# Nanobody substitutions against a DUF7793 protein

The target is a DUF7793 domain-containing protein from Flavobacteriaceae, possibly represented here by a single domain. Its site spans helices and loops, with tyrosine, methionine and valine side chains among polar and charged neighbours.

Target sequence: MKKSFENSYATYSLVNNILCVSYKKGQLITLPAAKKIVSDRLRLQDHISLPVLCNISDFQYANYAARNYLAHTGSLLTQAVAIVCADIEQQSMSTYFIDVCVPSVPTRVFLDEPSAFQFLHNYKKVRL

Starting nanobody: EVQLVESGGGLVQAGGSLRLSCVASGITVGNAPLAWYRQPPGNERDWVATIEDGQLFYADSVKGRFTVSRDNAKNTLYLQMNSLEPEDTATYYCWDIMNRIWGQGTLVTVSS

Predicted starting complex, target first:
């Protein structure tokens, strides 16, 4: 498994068996973009299920079709998702995404990476 | 510049109805992903309903009682609230999801 990878939408890195995905600035994420993001994630994972940290500090918007895809079909090989926000406004947006899309895996929102890693660490120990 | 102005709040008895309005400028309501939130006294804001990509979504606590609609000619989003309960007492906010802009809010008080 590569330690890092990058496409037009996101940067991926593996940190202590947690897959970190950082969304790039200025991107409007529609369904084709969401499918590419997931496809490249799955290729990097090489059939290994992992907890995922999504850093959205530079992120602008994902439409409903993209969010619904990410929350359900796009959660393949994810144990849990932590969403890391830069500020309270992004936290409100991420909470809205969870409220509407109802993700298939445990998903929580954080204002800092240490708290997000602490949450995801618990899922590395949970039998599935 | 995006601005959202809510109105239509007030005092109503349990079982009653109110219609809230959110007049928008700087966006076209027909195209914008917009949501209603509410903040009960002393609590955090809770999601109520959304219109996005031509679809309507509702929190479980309001399904069947609340209806979102819009009037593109007036650039206005509506929240029709029926069968109101004391638990619906809150300041109601309109929210532009994409631009992350909140309105000022309108207070709804439901008396028992």
């Amino acid at each position: 498994m590569k330690k890092s990878f990058e496409n037009s939408y996101a940067t991926y890195s593996l940190v202590n068996n947690i897959l970190c995905v950082s969304y790039k600035k200025g991107q409007l994420i529609t369904l084709p973009a969401a499918k590419k993001i997931v496809s490249d994630r799955l290729r990097l994972q090489d059939h290994i299920s992992l907890p995922v940290l999504c850093n959205i500090s530079d992120f602008q918007y994902a439409n409903y079709a993209a969010r619904n895809y990410l929350a359900h079909t796009g959660s393949l090989l994810t144990q849990a998702v932590a969403i890391v926000c830069a500020d309270i406004e992004q936290q409100s947006m991420s909470t809205y995404f969870i409220d509407v899309c109802v993700p298939s895996v445990p998903t929580r929102v954080f204002l800092d990476e240490p708290s997000a890693f602490q949450f995801l660490h618990n899922y590395k120990k949970v039998r599935l | 510049e995006v601005q959202l102005v809510e109105s239509g709040g007030g005092l109503v008895q349990a079982g009653g109805s109110l219609r809230l309005s959110c007049v928008a400028s700087g966006i076209t309501v027909g195209n914008a992903p917009l949501a209603w939130y509410r903040q009960p006294p002393g609590n955090e804001r809770d999601w109520v309903a959304t219109i996005e990509d031509g679809q309507l979504f509702y929190a479980d606590s309001v399904k069947g009682r609340f209806t979102v609609s819009r009037d593109n000619a007036k650039n206005t989003l509506y929240l029709q609230m029926n069968s109101l309960e004391p638990e619906d007492t809150a300041t109601y906010y309109c929210w532009d999801i994409m631009n992350r802009i909140w309105g000022q809010g309108t207070l709804v008080t439901v008396s028992s």

All structures and shifts in binding come from computation, not experiment. Residues are numbered sequentially along each chain, not by an antibody scheme. Each variant is built on and compared with the reference, the best design so far, which is initially the starting nanobody.

## N31D

Binder N31, in CDR1, has no consistent contact with the target. N31D performs about as well as the reference in silico and is not kept. The aspartate finds no steady partner either, which probably explains why its charge matters little.

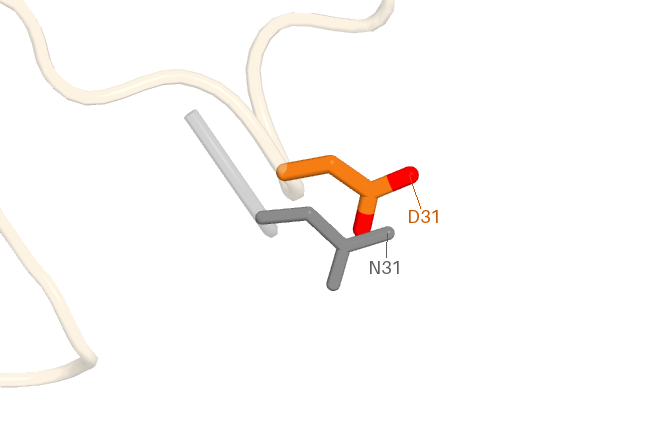
N31D, with no target residue near enough to draw; close-ups show old side chains in gray, new ones in orange and target residues in blue. In every panel, a dashed line is a polar contact in that particular model; the text follows the consensus of the predictions, so the two can differ.

## D53T+I97T+R100Y

D53, in CDR2, grazes target N63, Y64 and A65. In CDR3, I97 rests against target Y61 and Y96, while R100 hydrogen-bonds to the backbone of target F59 and Q60 and lies against M93. The variant is a poorer predicted binder and has no reliable bound model. Losing arginine's backbone bonds may contribute, but the substitutions cannot be separated.

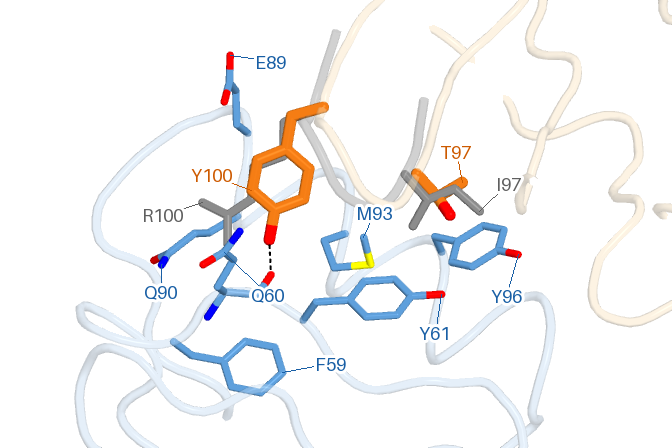
R100Y and I97T with target F59, Q60, Y61, M93 and Y96.

## P33E

P33, in CDR1, sits against target Y61. With glutamate there, the nanobody underperforms in silico. Its placement is uncertain, but a flexible, charged side chain plausibly suits the aromatic ring less than compact, nonpolar proline does.

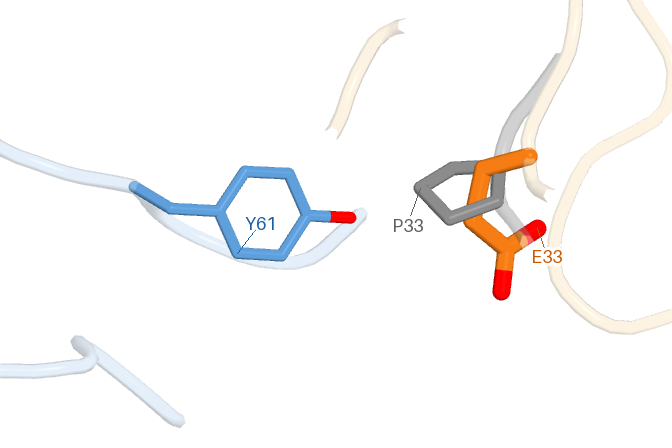
P33E beside target Y61.

## D53Y+F57V+R100E

Binder D53 lies at the rim, F57 in CDR2 contacts target Y64 and V100, and R100 bonds to the target's loop backbone. This combination is a far poorer predicted binder. No dependable complex emerges; the smaller side chain at 57 and the charge reversal at 100 are both possible causes.

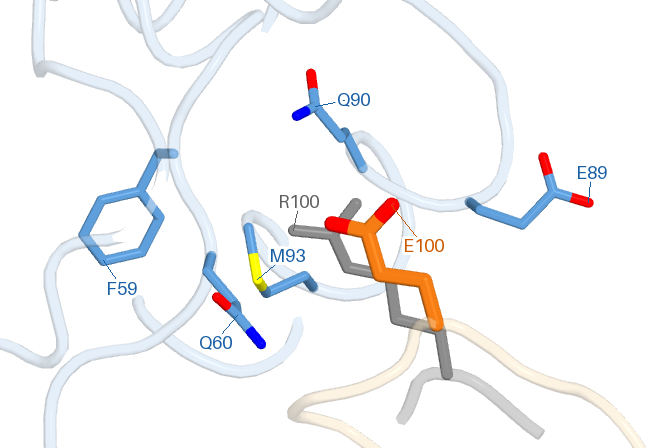
R100E with target F59, Q60, E89, Q90 and M93.

## D53L

Leucine alone replaces D53, which only brushes target N63, Y64 and A65. The variant underperforms in silico and cannot be placed with confidence. Such light contacts do not explain the loss, though the position may favor aspartate's polarity.

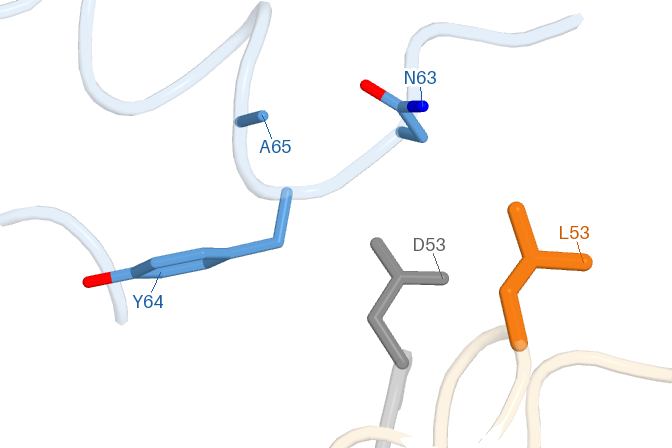
D53L near target N63, Y64 and A65.

## D53G+Q55I+M98K

In CDR2, D53 and Q55 both skim target Y64, while M98 in CDR3 leans on target Y61. The result is a poorer predicted binder, with unresolved geometry. Glycine may loosen CDR2, or lysine may weaken a nonpolar contact, but neither is tested alone.

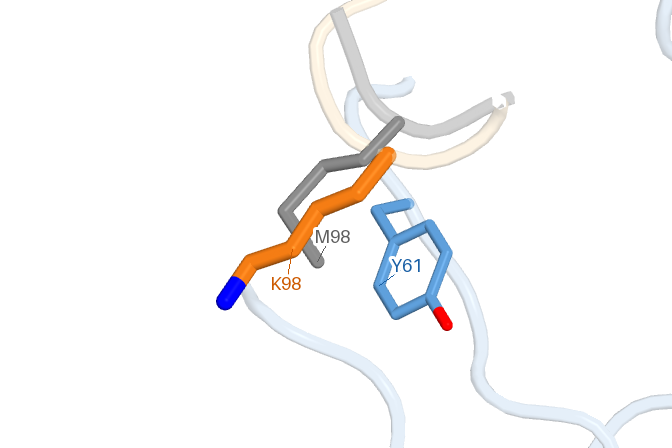
M98K beside target Y61.

## E52T+F57L+I97V

E52, in CDR2, hydrogen-bonds to target Y61, Y96 and the Y64 backbone, rests against Y64 and forms a salt bridge with R67. Binder F57 and I97 contact the same group of tyrosines. The variant underperforms by a wide margin in silico. Its contacts are uncertain, but every new side chain is smaller, and threonine cannot supply the salt bridge, so both packing and polar bonding probably suffer.

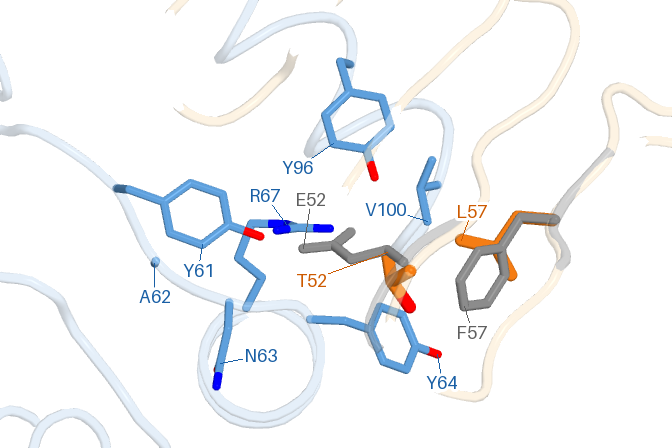
E52T and F57L, laid onto the earlier design's pose, with target Y61, Y64, R67, Y96 and V100.

## Q55E

Binder Q55 makes only glancing contact with target Y64. Predicted binding is essentially unchanged by Q55E, and the reference stands. The glutamate has no persistent target contact, consistent with a peripheral position.

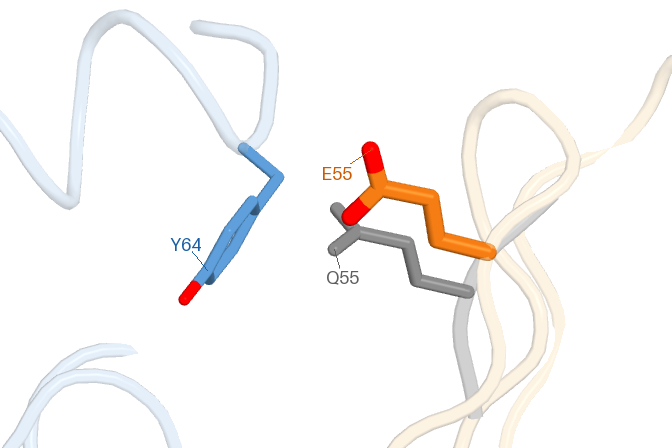
Q55E near target Y64.

## T50G+I97R+R100W

T50, in CDR2, lies against target Y96; binder I97 touches target Y61 and Y96, and R100 bonds to the target's loop backbone. Together these substitutions give a much poorer predicted binder without a trustworthy bound structure. Glycine may leave a gap, arginine may bury a charge, and tryptophan is unlikely to reproduce the backbone bonds.

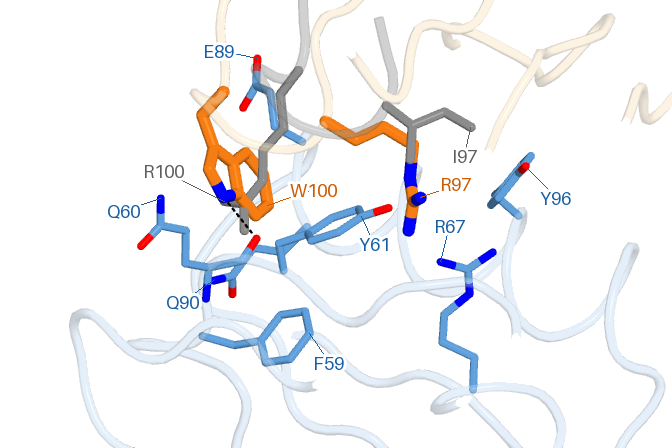
R100W and I97R with target F59, Q60, Y61, R67 and Y96.

## P33F+T50M+W95M

Binder P33 and T50 meet target Y61 and Y96, respectively, and W95 in CDR3 covers target S92, M93 and Y96. In silico, the variant underperforms badly, and its binding mode is unclear. The larger residues at 33 and 50 may crowd the tyrosines; the effect of W95M itself is unknown.

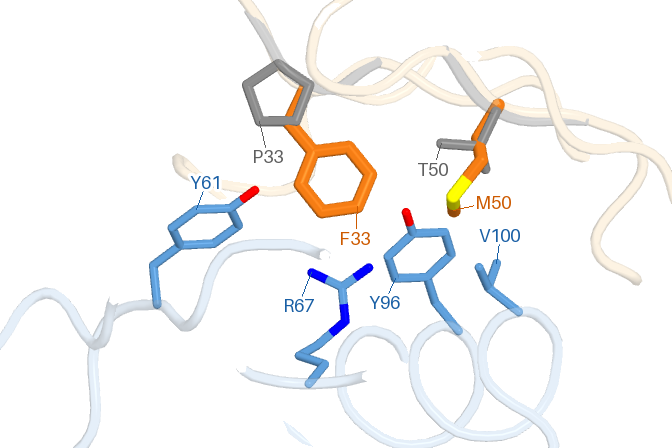
T50M and P33F, laid onto the earlier design's pose, with target Y61, R67, Y96 and V100.

## T50V+Q55R+M98I

T50 contacts target Y96, Q55 grazes target Y64, and M98 rests on target Y61. This variant is a far better predicted binder and becomes the reference, carrying all three substitutions forward.

V50 keeps the Y96 contact, R55 settles against Y64, and I98 stays on Y61 while its backbone hydrogen-bonds to target Q60. In the framework, Y37 now meets target S92 and W47 hydrogen-bonds to target D99. Binder R100 gains a salt bridge with target D87, while E52 loses its bond to the Y64 backbone. Valine replaces threonine's hydroxyl with a methyl, which may suit the tyrosine ring, but no single substitution can be credited.

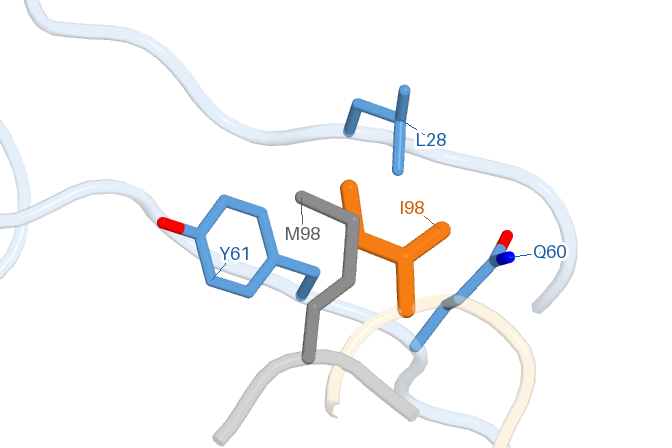
M98I with target L28, Q60 and Y61.

## I97M

In the new reference, I97 lies against target Y61 and M93. I97M outperforms it in silico and is retained. The methionine contacts target Y61 and Y96, suggesting that a flexible, unbranched nonpolar chain fits better against these rings.

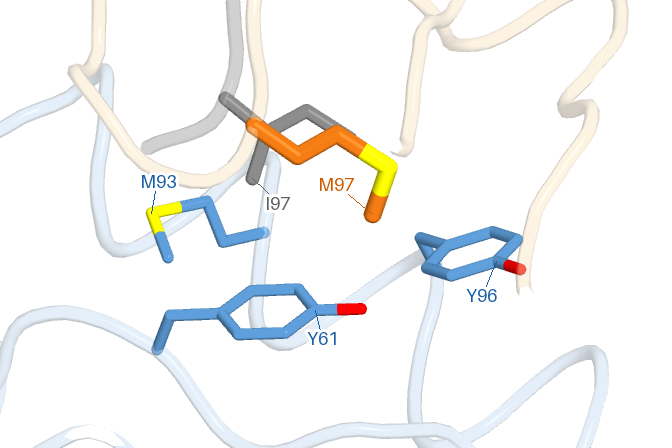
I97M with target Y61, M93 and Y96.

## R55Y

Binder R55 rests on target Y64. With tyrosine in its place, the variant is a comparable predicted binder, so arginine stays. Y55 keeps the contact, which suggests that a positive charge is not essential here.

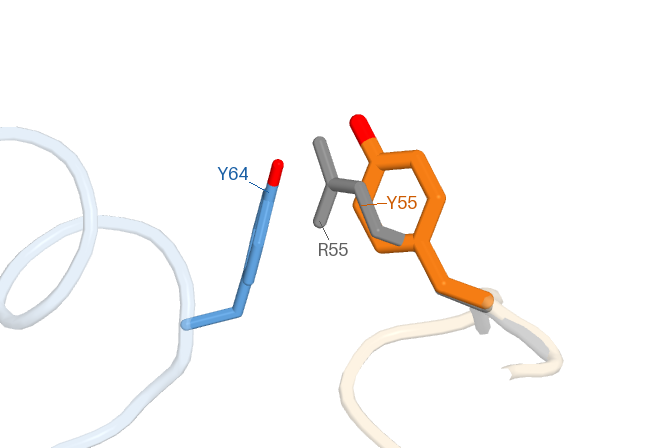
R55Y beside target Y64.

## W95L

W95 now contacts target E89 and M93. Changing it to leucine yields a better predicted binder, which becomes the reference. L95 retains only the M93 contact, so added contacts do not explain the gain; a smaller hydrophobic residue may simply sit more easily against the helix.

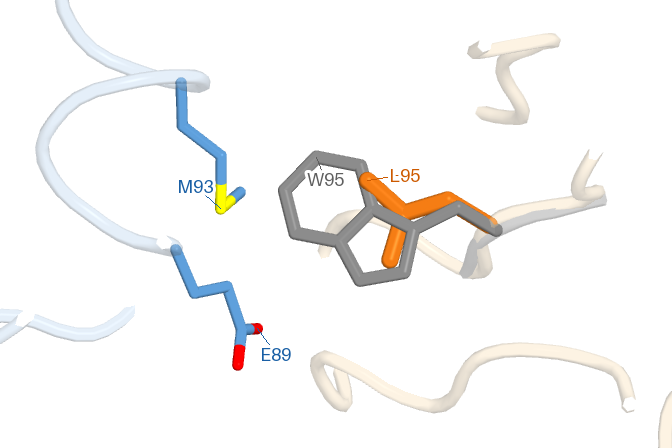
W95L with target E89 and M93.

## D53M

In this reference, D53 hydrogen-bonds to the backbone of target Y64. D53M underperforms in silico and is dropped. Methionine makes no lasting target contact, and the lost bond is a likely cost. As with D53L, a nonpolar side chain appears to be a poor substitute for aspartate.

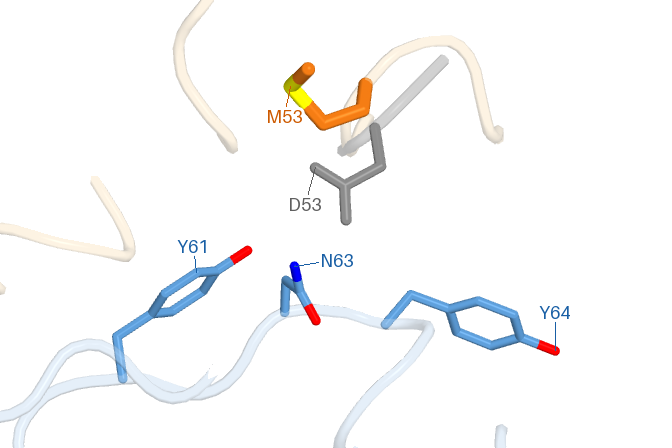
D53M near target Y61, N63 and Y64.

## F57V+M97W+R100V

F57 spans target Y64, Y96 and V100, and M97 touches target Y61 and Y96. Binder R100 bonds to the target F59 backbone and lies along Q90 and M93. The variant is a far poorer predicted binder and is not kept.

V57 only skims target Y96 and V100, W97 contacts target Y61, M93 and Y96, and the binder's new V100 keeps only M93. Binder Y37 gains a hydrogen bond to the target S92 backbone, while framework W102 loses one to target E89. Reduced packing at 57 and the missing backbone bond at 100 are plausible causes, though the effects are not isolated.

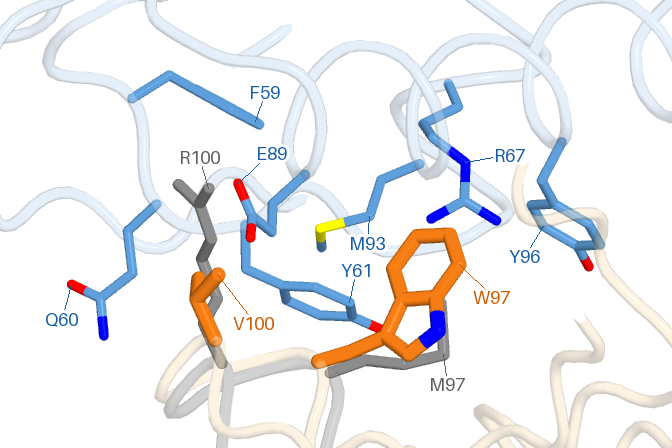
M97W and R100V with target F59, Q60, Y61, M93 and Y96.

## T50V+Q55R+W95L+I97M+M98I

The best design overall carries these five substitutions and is a far better predicted binder than the starting nanobody, with a confidently modelled interface.

Final sequence: EVQLVESGGGLVQAGGSLRLSCVASGITVGNAPLAWYRQPPGNERDWVAVIEDGRLFYADSVKGRFTVSRDNAKNTLYLQMNSLEPEDTATYYCLDMINRIWGQGTLVTVSS

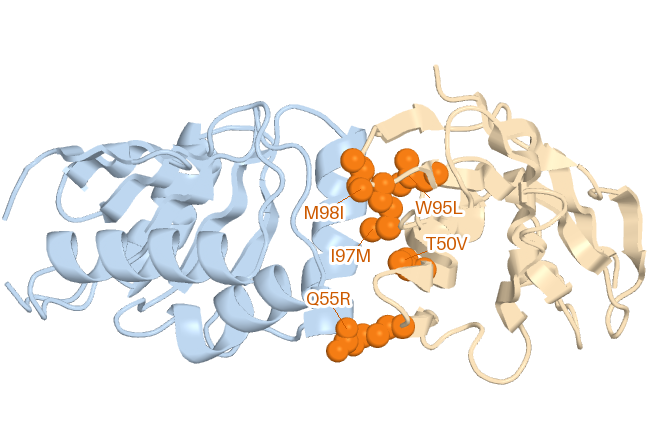
The final complex, with the target in pale blue, the binder in pale orange and side chains that differ from the start as orange spheres.

## What the predictions favor

The modelled interface centres on target Y61, Y64 and Y96, with M93 alongside. The predictions favor covering this surface with nonpolar binder side chains of modest size: P33 and I98 on Y61, V50 on Y96, M97 on both, and L95 on M93. Single substitutions support P33, L95 and M97, whereas V50 and I98 are supported only as part of a group. Aromatic F57 extends the cover to target V100, and either arginine or tyrosine at 55 serves against Y64.

Polar contacts complete the final model. Binder E52 engages the tyrosines and target R67, D53 bonds to the target Y64 backbone, and R100 to that of F59. Framework W47 and W102 hydrogen-bond to target D99 and E89, respectively.

The predictions argue against glutamate at binder position 33 and nonpolar residues at 53. Every variant that replaces E52, F57 or R100 also underperforms in silico, always alongside other substitutions, so keeping an acid, an aromatic ring and an arginine at those positions is the cautious choice.